# Designing a minibinder against a Mos1 transposase HTH domain

A tyrosine sits in the middle of this site, on a helix that also offers valines, a leucine and several lysines. The target is the Mos1 transposase HTH domain-containing protein of Rhynchophorus ferrugineus, possibly just one domain of it, and the binder is a helical protein of 92 residues.

Target sequence: MDKKEFRVLIKYCFVKGKNTVQAKTWLDAEFPDTTPGKSTIKYWYAKFTRGDMSTEDGERSGRPKEVFTEKNI

Starting binder: MSEEEEEEEEERRIERIFRKILRKIIMFYQSKEPDEEEIEELERDLREFRRLIKKYERDSGVPADDYLELYEDLKELFEEIKREYERRRRQQ

Predicted complex (target, then binder):
């Protein structure tokens, strides 16, 4: 399940300069029962490291995924 | 109080309101549908967040682009919550 609010939390950690281990540690301490997994954090960190600061999953490279809503609207 | 201490306090206030807003958003996404008062309160918190960011940018002389991007992300989440609230109200 991909929760939009977790993407904003992950982005905050990235902006504050945390690495993925530090981000997981901080998120576990601050939001103990509703934290993203390590793989989710790594996925968004890779996206943000590329300079793509969008929190929308469908904007990865402009390649359509059949349900690419951004391109129709 | 030194300028450095004042700027550190301003940044702590920014972080506190960011966490407050995001905890409310998480609650509304996962477990509790907001009522009109809660929607209005969240909107006020978002305006305060932006205001504090702009004040910090002015007082520190450091661009606050990262904080403003976080503000835009939170605002987008809020607008989705507000649209869902309005949709459900029309169904009732």
């Amino acid at each position: 399940m991909d929760k939009k609010e977790f993407r904003v939390l992950i982005k905050y950690c990235f902006v504050k300069g945390k690495n993925t281990v530090q981000a997981k540690t901080w998120l576990d301490a601050e939001f103990p029962d509703t934290t993203p997994g390590k793989s989710t954090i790594k996925y968004w960190y890779a996206k943000f490291t590329r300079g793509d600061m969008s929190t929308e999953d469908g904007e990865r490279s402009g390649r359509p995924k059949e349900v690419f809503t951004e391109k129709n609207i | 109080m030194s300028e450095e201490e004042e700027e550190e306090e301003e940044e702590r206030r920014i972080e506190r309101i960011f966490r407050k807003i995001l905890r409310k958003i998480i609650m509304f996404y996962q477990s509790k549908e907001p009522d009109e008062e809660e929607i209005e309160e969240l909107e006020r918190d978002l305006r305060e967040f932006r205001r504090l960011i702009k004040k910090y940018e002015r007082d520190s002389g450091v661009p606050a682009d990262d904080y403003l991007e976080l503000y835009e992300d939170l605002k987008e989440l809020f607008e989705e919550i507000k649209r869902e609230y309005e949709r459900r109200r029309r169904q009732q």

All complexes here are computer models, and the binding outcomes are predictions drawn from them rather than measurements. Each step mutates the reference, meaning the best design so far. Mutations always belong to the binder, and the residues they contact belong to the target.

## Helix 1 and its neighbors on helix 3

What does I25T/Q30F/L77Q do to the starting design? I25 grazes target E5, Q30 hydrogen-bonds to T34, and L77 rests against K4 and E5. The combination is predicted to be harmful. No reliable pose emerges, so there are no new contacts to read. Losing nonpolar surface or the hydrogen bond could each contribute.

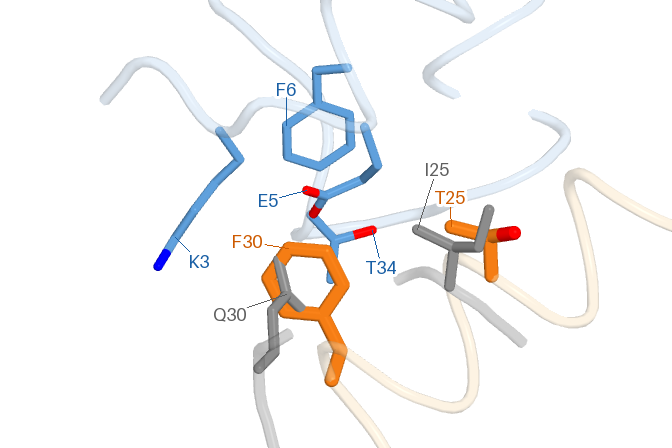
Q30F and I25T near target K3, E5, F6 and T34, with old side chains in gray, new ones in orange and target residues in blue. These views use one predicted model apiece and draw its polar contacts as dashes; a bond that most other predictions lack is treated as absent in the text.

How does E15H/R23I/E76Y fare? E15 lies against target Y12 and hydrogen-bonds to it, R23 leans on F31, and E76 sits near the similarly charged E56. This is a poorer predicted binder, again without a trustworthy pose. The lost hydrogen bond to the tyrosine is one possible cause, but the step cannot separate the mutations.

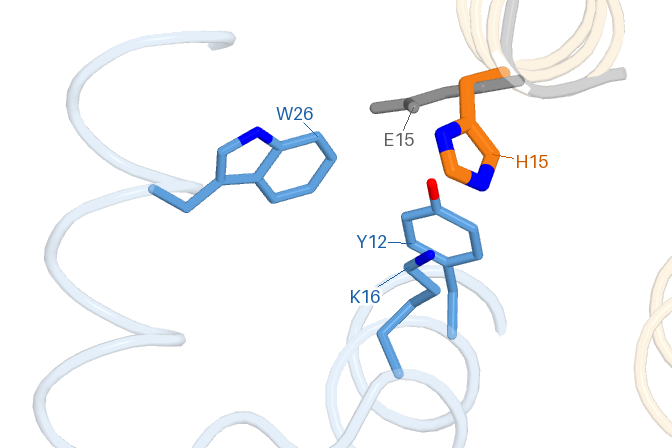
E15H beside target Y12, K16 and W26.

What happens with L22M alone? The leucine, on helix 1, packs against target L9. The mutation is predicted to be very helpful, and this design becomes the reference. Methionine keeps L9 and also reaches E5 and F31. Its longer, unbranched side chain probably follows this largely nonpolar surface better than leucine can.

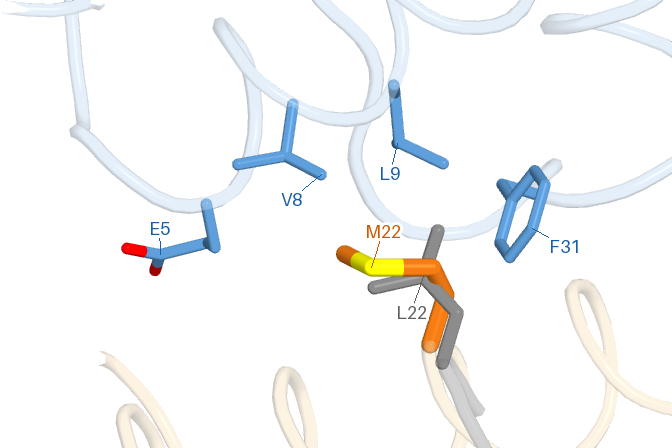
L22M among target E5, V8, L9 and F31.

With M22 in place, what comes of F18M/Q30H/E76D? F18 covers target V8, L9 and Y12, Q30 now hydrogen-bonds to E5, and E76 forms a salt bridge with K4 while staying near E56. The result is a poorer predicted binder. H30 keeps the hydrogen bond and packs on K3 and E5, but M18 holds only Y12 and D76 has no lasting contact. Binder I26 also trades E5 for F6. Losing the broad ring over V8 and L9 is a plausible cost, though it is not tested alone.

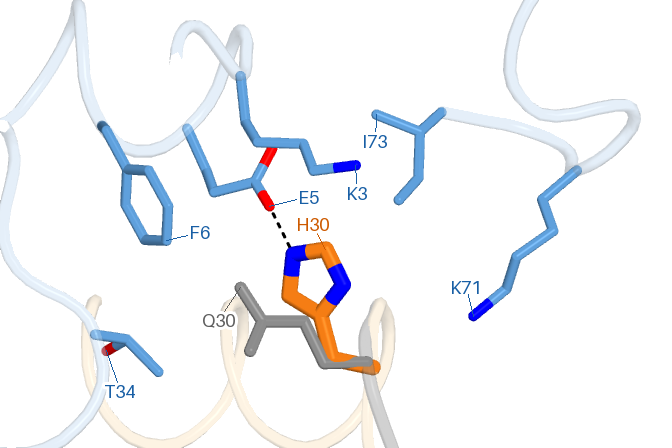
Q30H with target K3, E5, F6 and T34 among the residues drawn.

What about the charge reversal E15K? In the reference, the glutamate packs against target Y12 and W26 and hydrogen-bonds to both. The swap is predicted to be harmful. Lysine loses those contacts and sits close to the positive K16. Binder E11 gains a salt bridge to K16, while binder Y67 loses its packing there. The position seems to need an acceptor for the tyrosine hydroxyl and the tryptophan NH, which lysine cannot supply.

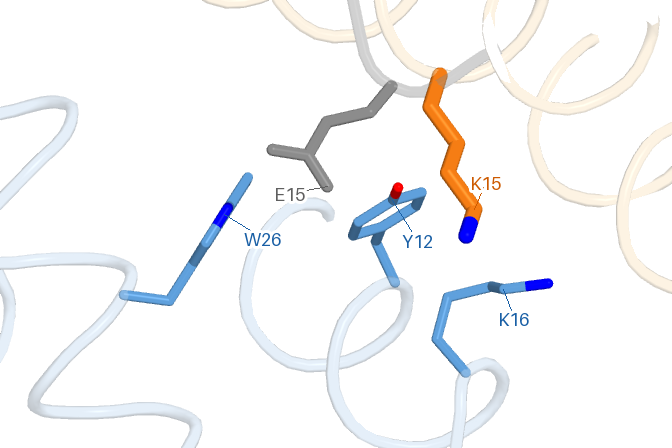
E15K next to target Y12, K16 and W26.

How does helix 3 take L70Y/D73E? Binder L70 nestles against target K11, Y12 and V15, while binder D73 touches V8 and pairs with K11. The design is a far poorer predicted binder, and it finds no dependable pose. Both replacements are larger, so crowding is a reasonable guess, although neither can be blamed individually.

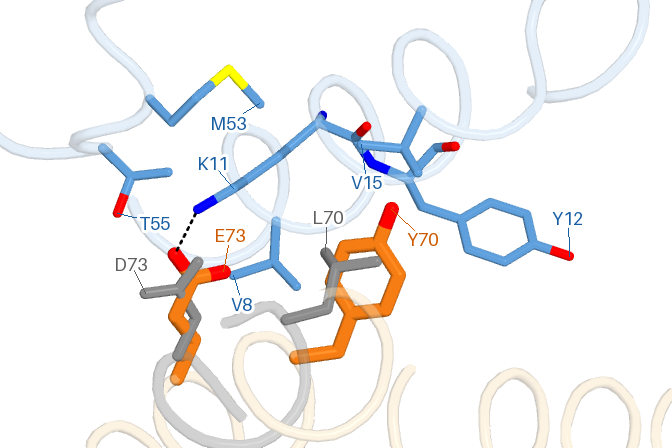
L70Y and D73E facing target V8, K11, Y12 and V15.

What does I25R do on helix 1? The isoleucine makes only glancing contact with target E5. The mutation is predicted to be very harmful. Arginine does pack on E5 and form a salt bridge, but binder Y67 loses K16 and binder D73 loses V8. The long side chain may disturb how the helices sit, though the contacts do not fully explain so large a drop.

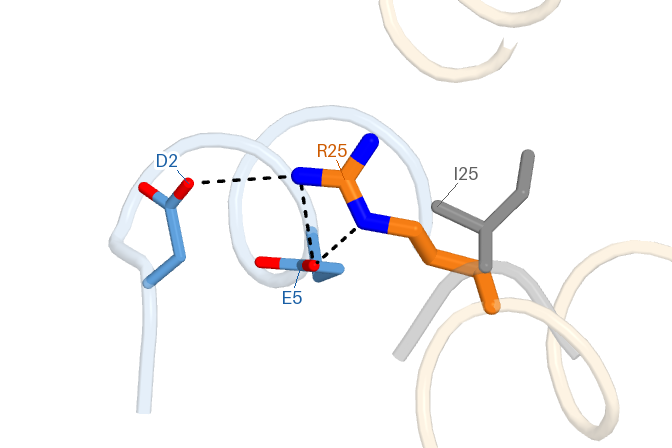
I25R near target D2 and E5.

## Helix 3 beside target K11

What follows from Y67H/E69D/D73L? Y67 lies on target V15 and K16 and hydrogen-bonds to K16. E69 and D73 both form salt bridges to K11, with E69 also packing on it and D73 on V8. The set is predicted to be harmless, with no gain, so the reference stands. H67 and D69 only brush their former partners, and L73 keeps V8. The salt bridges appear dispensable here, unless leucine's nonpolar contact offsets their loss.

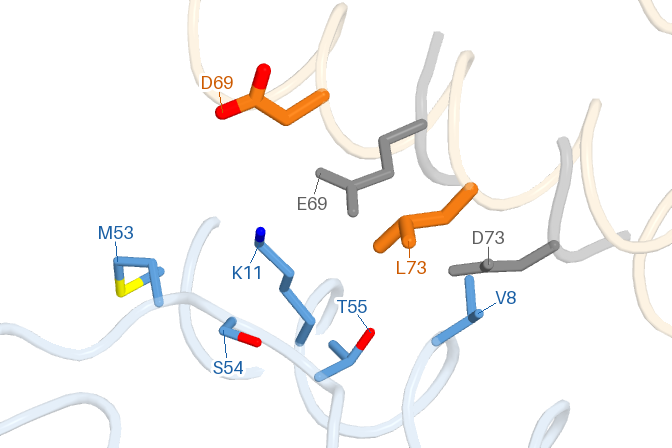
D73L and E69D near target V8, K11, M53, S54 and T55.

And E69S/Y71H? E69 has its packing and salt bridge with target K11, whereas Y71 has no persistent target contact. This is a better predicted binder and becomes the reference. S69 hydrogen-bonds to K11, binder D73 gains packing on that lysine, and H71 stays off the target. A small polar residue may let K11 settle more comfortably, but an indirect effect of H71 remains possible.

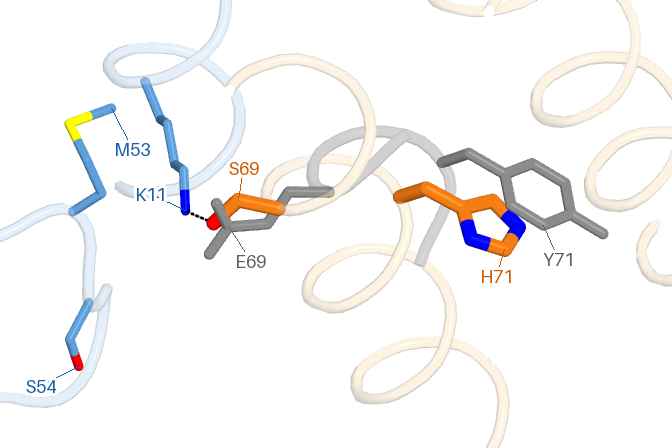
E69S and Y71H with target K11, M53 and S54.

Does K75A make a difference to the design carrying M22, S69 and H71? This helix 3 lysine has no regular partner on the target. The mutation is predicted to be harmless and is not kept. Alanine makes no contact either, as suits a position outside the current interface. Binder L70 picks up V15, while binder D73 loses its packing on K11.

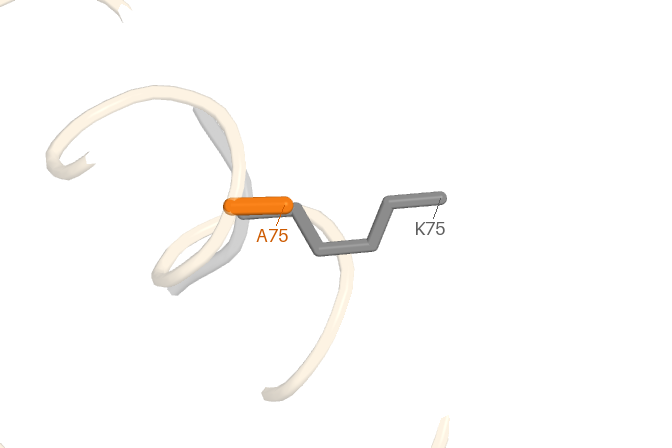
K75A, with no target residue close enough to be drawn.

## The rim of the site

What is the effect of E11L/Q30K/P34V? In this reference, binder E11 skims target K16, Q30 skims T34, and P34 lies in a loop without steady contact. Predicted binding is about unchanged, and the reference stays. L11 still just reaches K16, K30 brushes D33, V34 makes no contact, and binder D73 slips off V8. Such marginal positions probably contribute little either way.

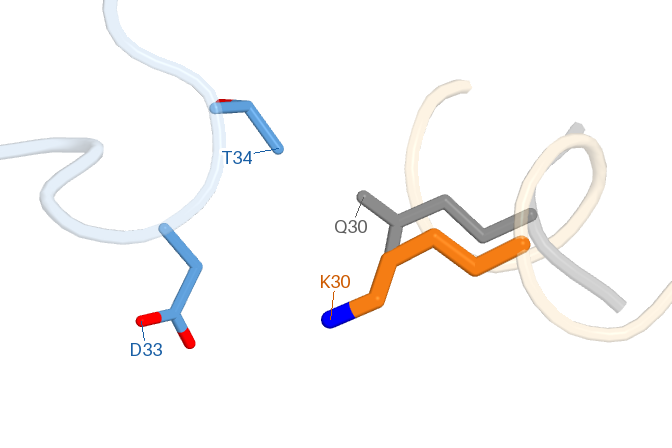
Q30K beside target D33 and T34.

How about L77K/E84A on helix 3? L77 packs against target K4, E5 and V8, and E84 has no stable contact. The pair is predicted to be harmless but is not carried forward. K77 retains only K4, A84 stays clear, and binder Y29 gains packing on K4. That gain and lysine's long carbon chain may make up for the missing leucine.

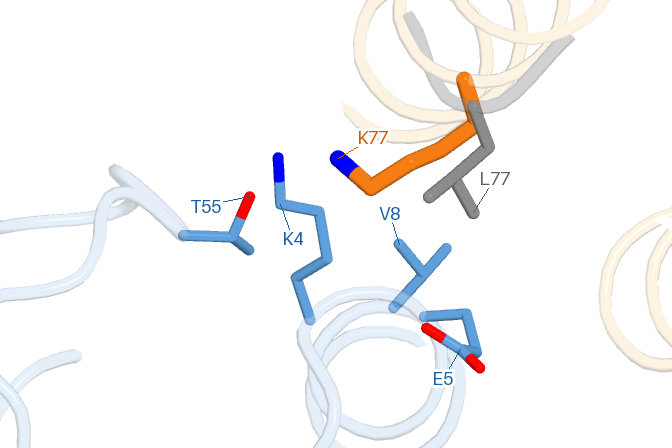
L77K near target K4, E5, V8 and T55.

What does I26S/P34K/E76K bring? Binder I26 sits against target E5, F31 and T34, P34 is off the target, and E76 pairs with K4 near E56. These mutations give a poorer predicted binder. S26 scarcely reaches M1 and E5, and neither new lysine finds a partner. Binder I25 gains E5, but binder D73 loses V8 and L77 loses E5. Stripping nonpolar bulk from beside F31 is a likely cause, although the charge changes may share in it.

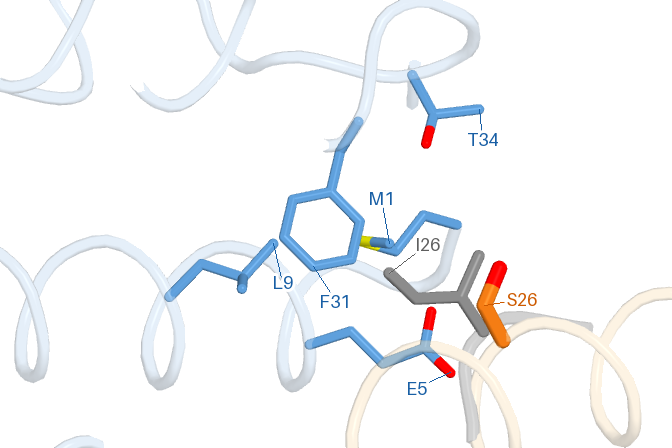
I26S with target M1, E5, L9, F31 and T34.

## Along the face of helix 3

Does branching matter in L70I? The leucine currently contacts target K11 and Y12. The exchange is predicted to be harmless, and the reference keeps its leucine. Isoleucine meets the same residues, though binder F18 loses V8. Set beside the earlier design containing tyrosine, this suggests that a medium aliphatic side chain suits the position.

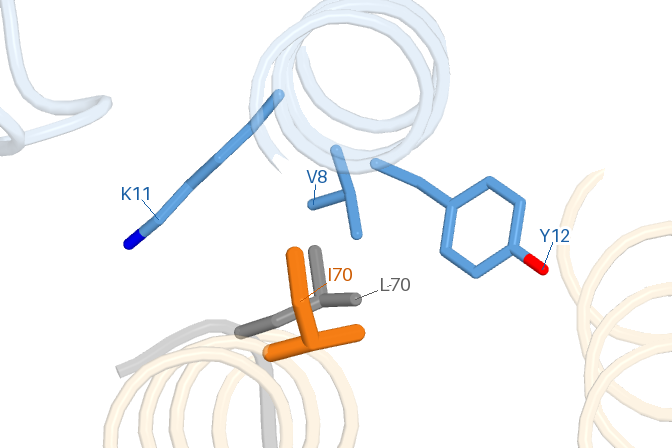
L70I against target V8, K11 and Y12.

What does E76D do by itself? The glutamate forms a salt bridge to target K4 and lies near the negative E56. The design is neither a better nor a poorer predicted binder, so the mutation is set aside. The shorter aspartate loses the bridge and remains near E56. That bridge seems to add little, which points to F18M or Q30H as the cost in the earlier design that included E76D.

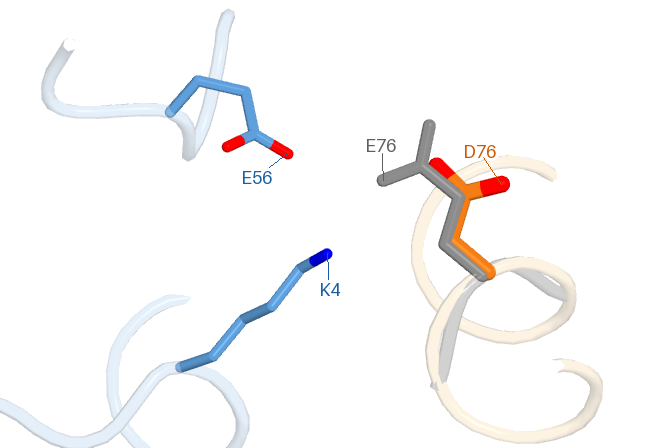
E76D with target K4 and E56.

What happens with D66G/E76D/E79F? D66 rests on target V15, E76 pairs with K4 near E56, and E79 has no consistent contact. The combination is predicted to be helpful and becomes the reference. The pose shifts, and F79 packs against target E70 and I73, near the end of that chain. G66 and D76 only graze V15 and K4, while binder L70 gains V15 and binder L74 loses V8. Since E76D alone is neutral, the new aromatic contact is an appealing explanation, but glycine or the combination could also be responsible.

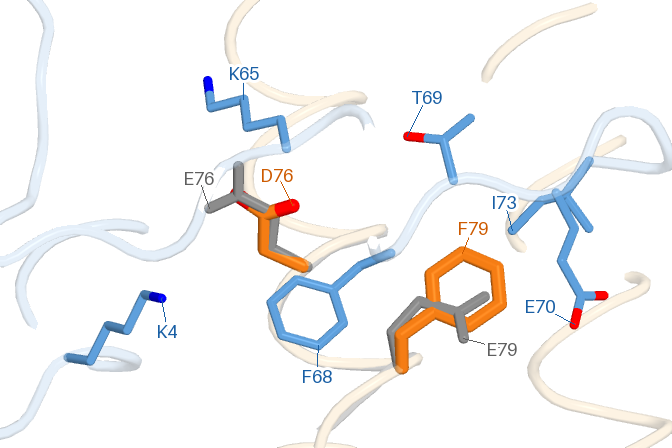
E76D and E79F, with the old binder laid onto the new pose, near target K4, K65, F68, T69, E70 and I73.

## What the target wants

The best design overall carries L22M/D66G/E69S/Y71H/E76D/E79F. It is a far better predicted binder than the start, and its interface is modeled with confidence.

Final binder: MSEEEEEEEEERRIERIFRKIMRKIIMFYQSKEPDEEEIEELERDLREFRRLIKKYERDSGVPADGYLSLHEDLKDLFFEIKREYERRRRQQ

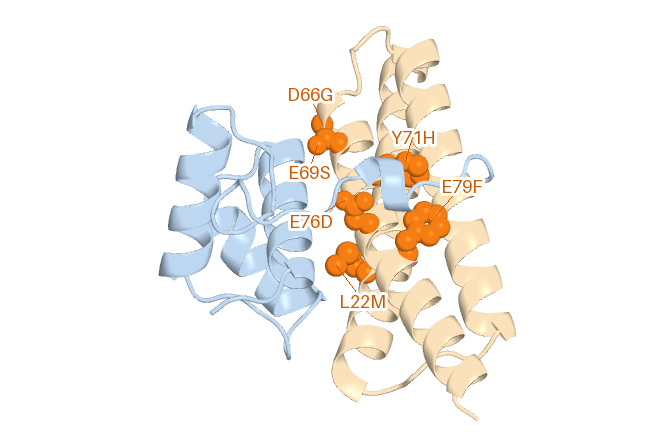
The whole final complex, with the target in pale blue, the binder in pale orange and side chains that differ from the start as orange spheres.

On helix 1, the predictions favor a nonpolar strip over target V8, L9, Y12 and F31. Methionine at binder position 22 has the clearest support, and an aromatic at 18 and a bulky aliphatic at 26 look worth keeping. Position 15 favors glutamate, which accepts hydrogen bonds from target Y12 and W26. Binder R19 and R23 form modeled salt bridges to target E30, though their value is not tested alone.

On helix 3, the predictions favor leucine or isoleucine at 70 and, more tentatively, a small polar residue at 69 beside target K11. In the final pose, binder E43, K75, F78 and F79 gather around target I73, and binder E80 pairs with target R63. An aromatic at 79 therefore looks promising, with its benefit seen only in combination.

The predictions argue against lysine at 15, arginine at 25 and enlarging 70 and 73 together. Salt bridges alone are a poor guide here, since several can be lost at no predicted cost and the one gained at 25 accompanies a large predicted loss.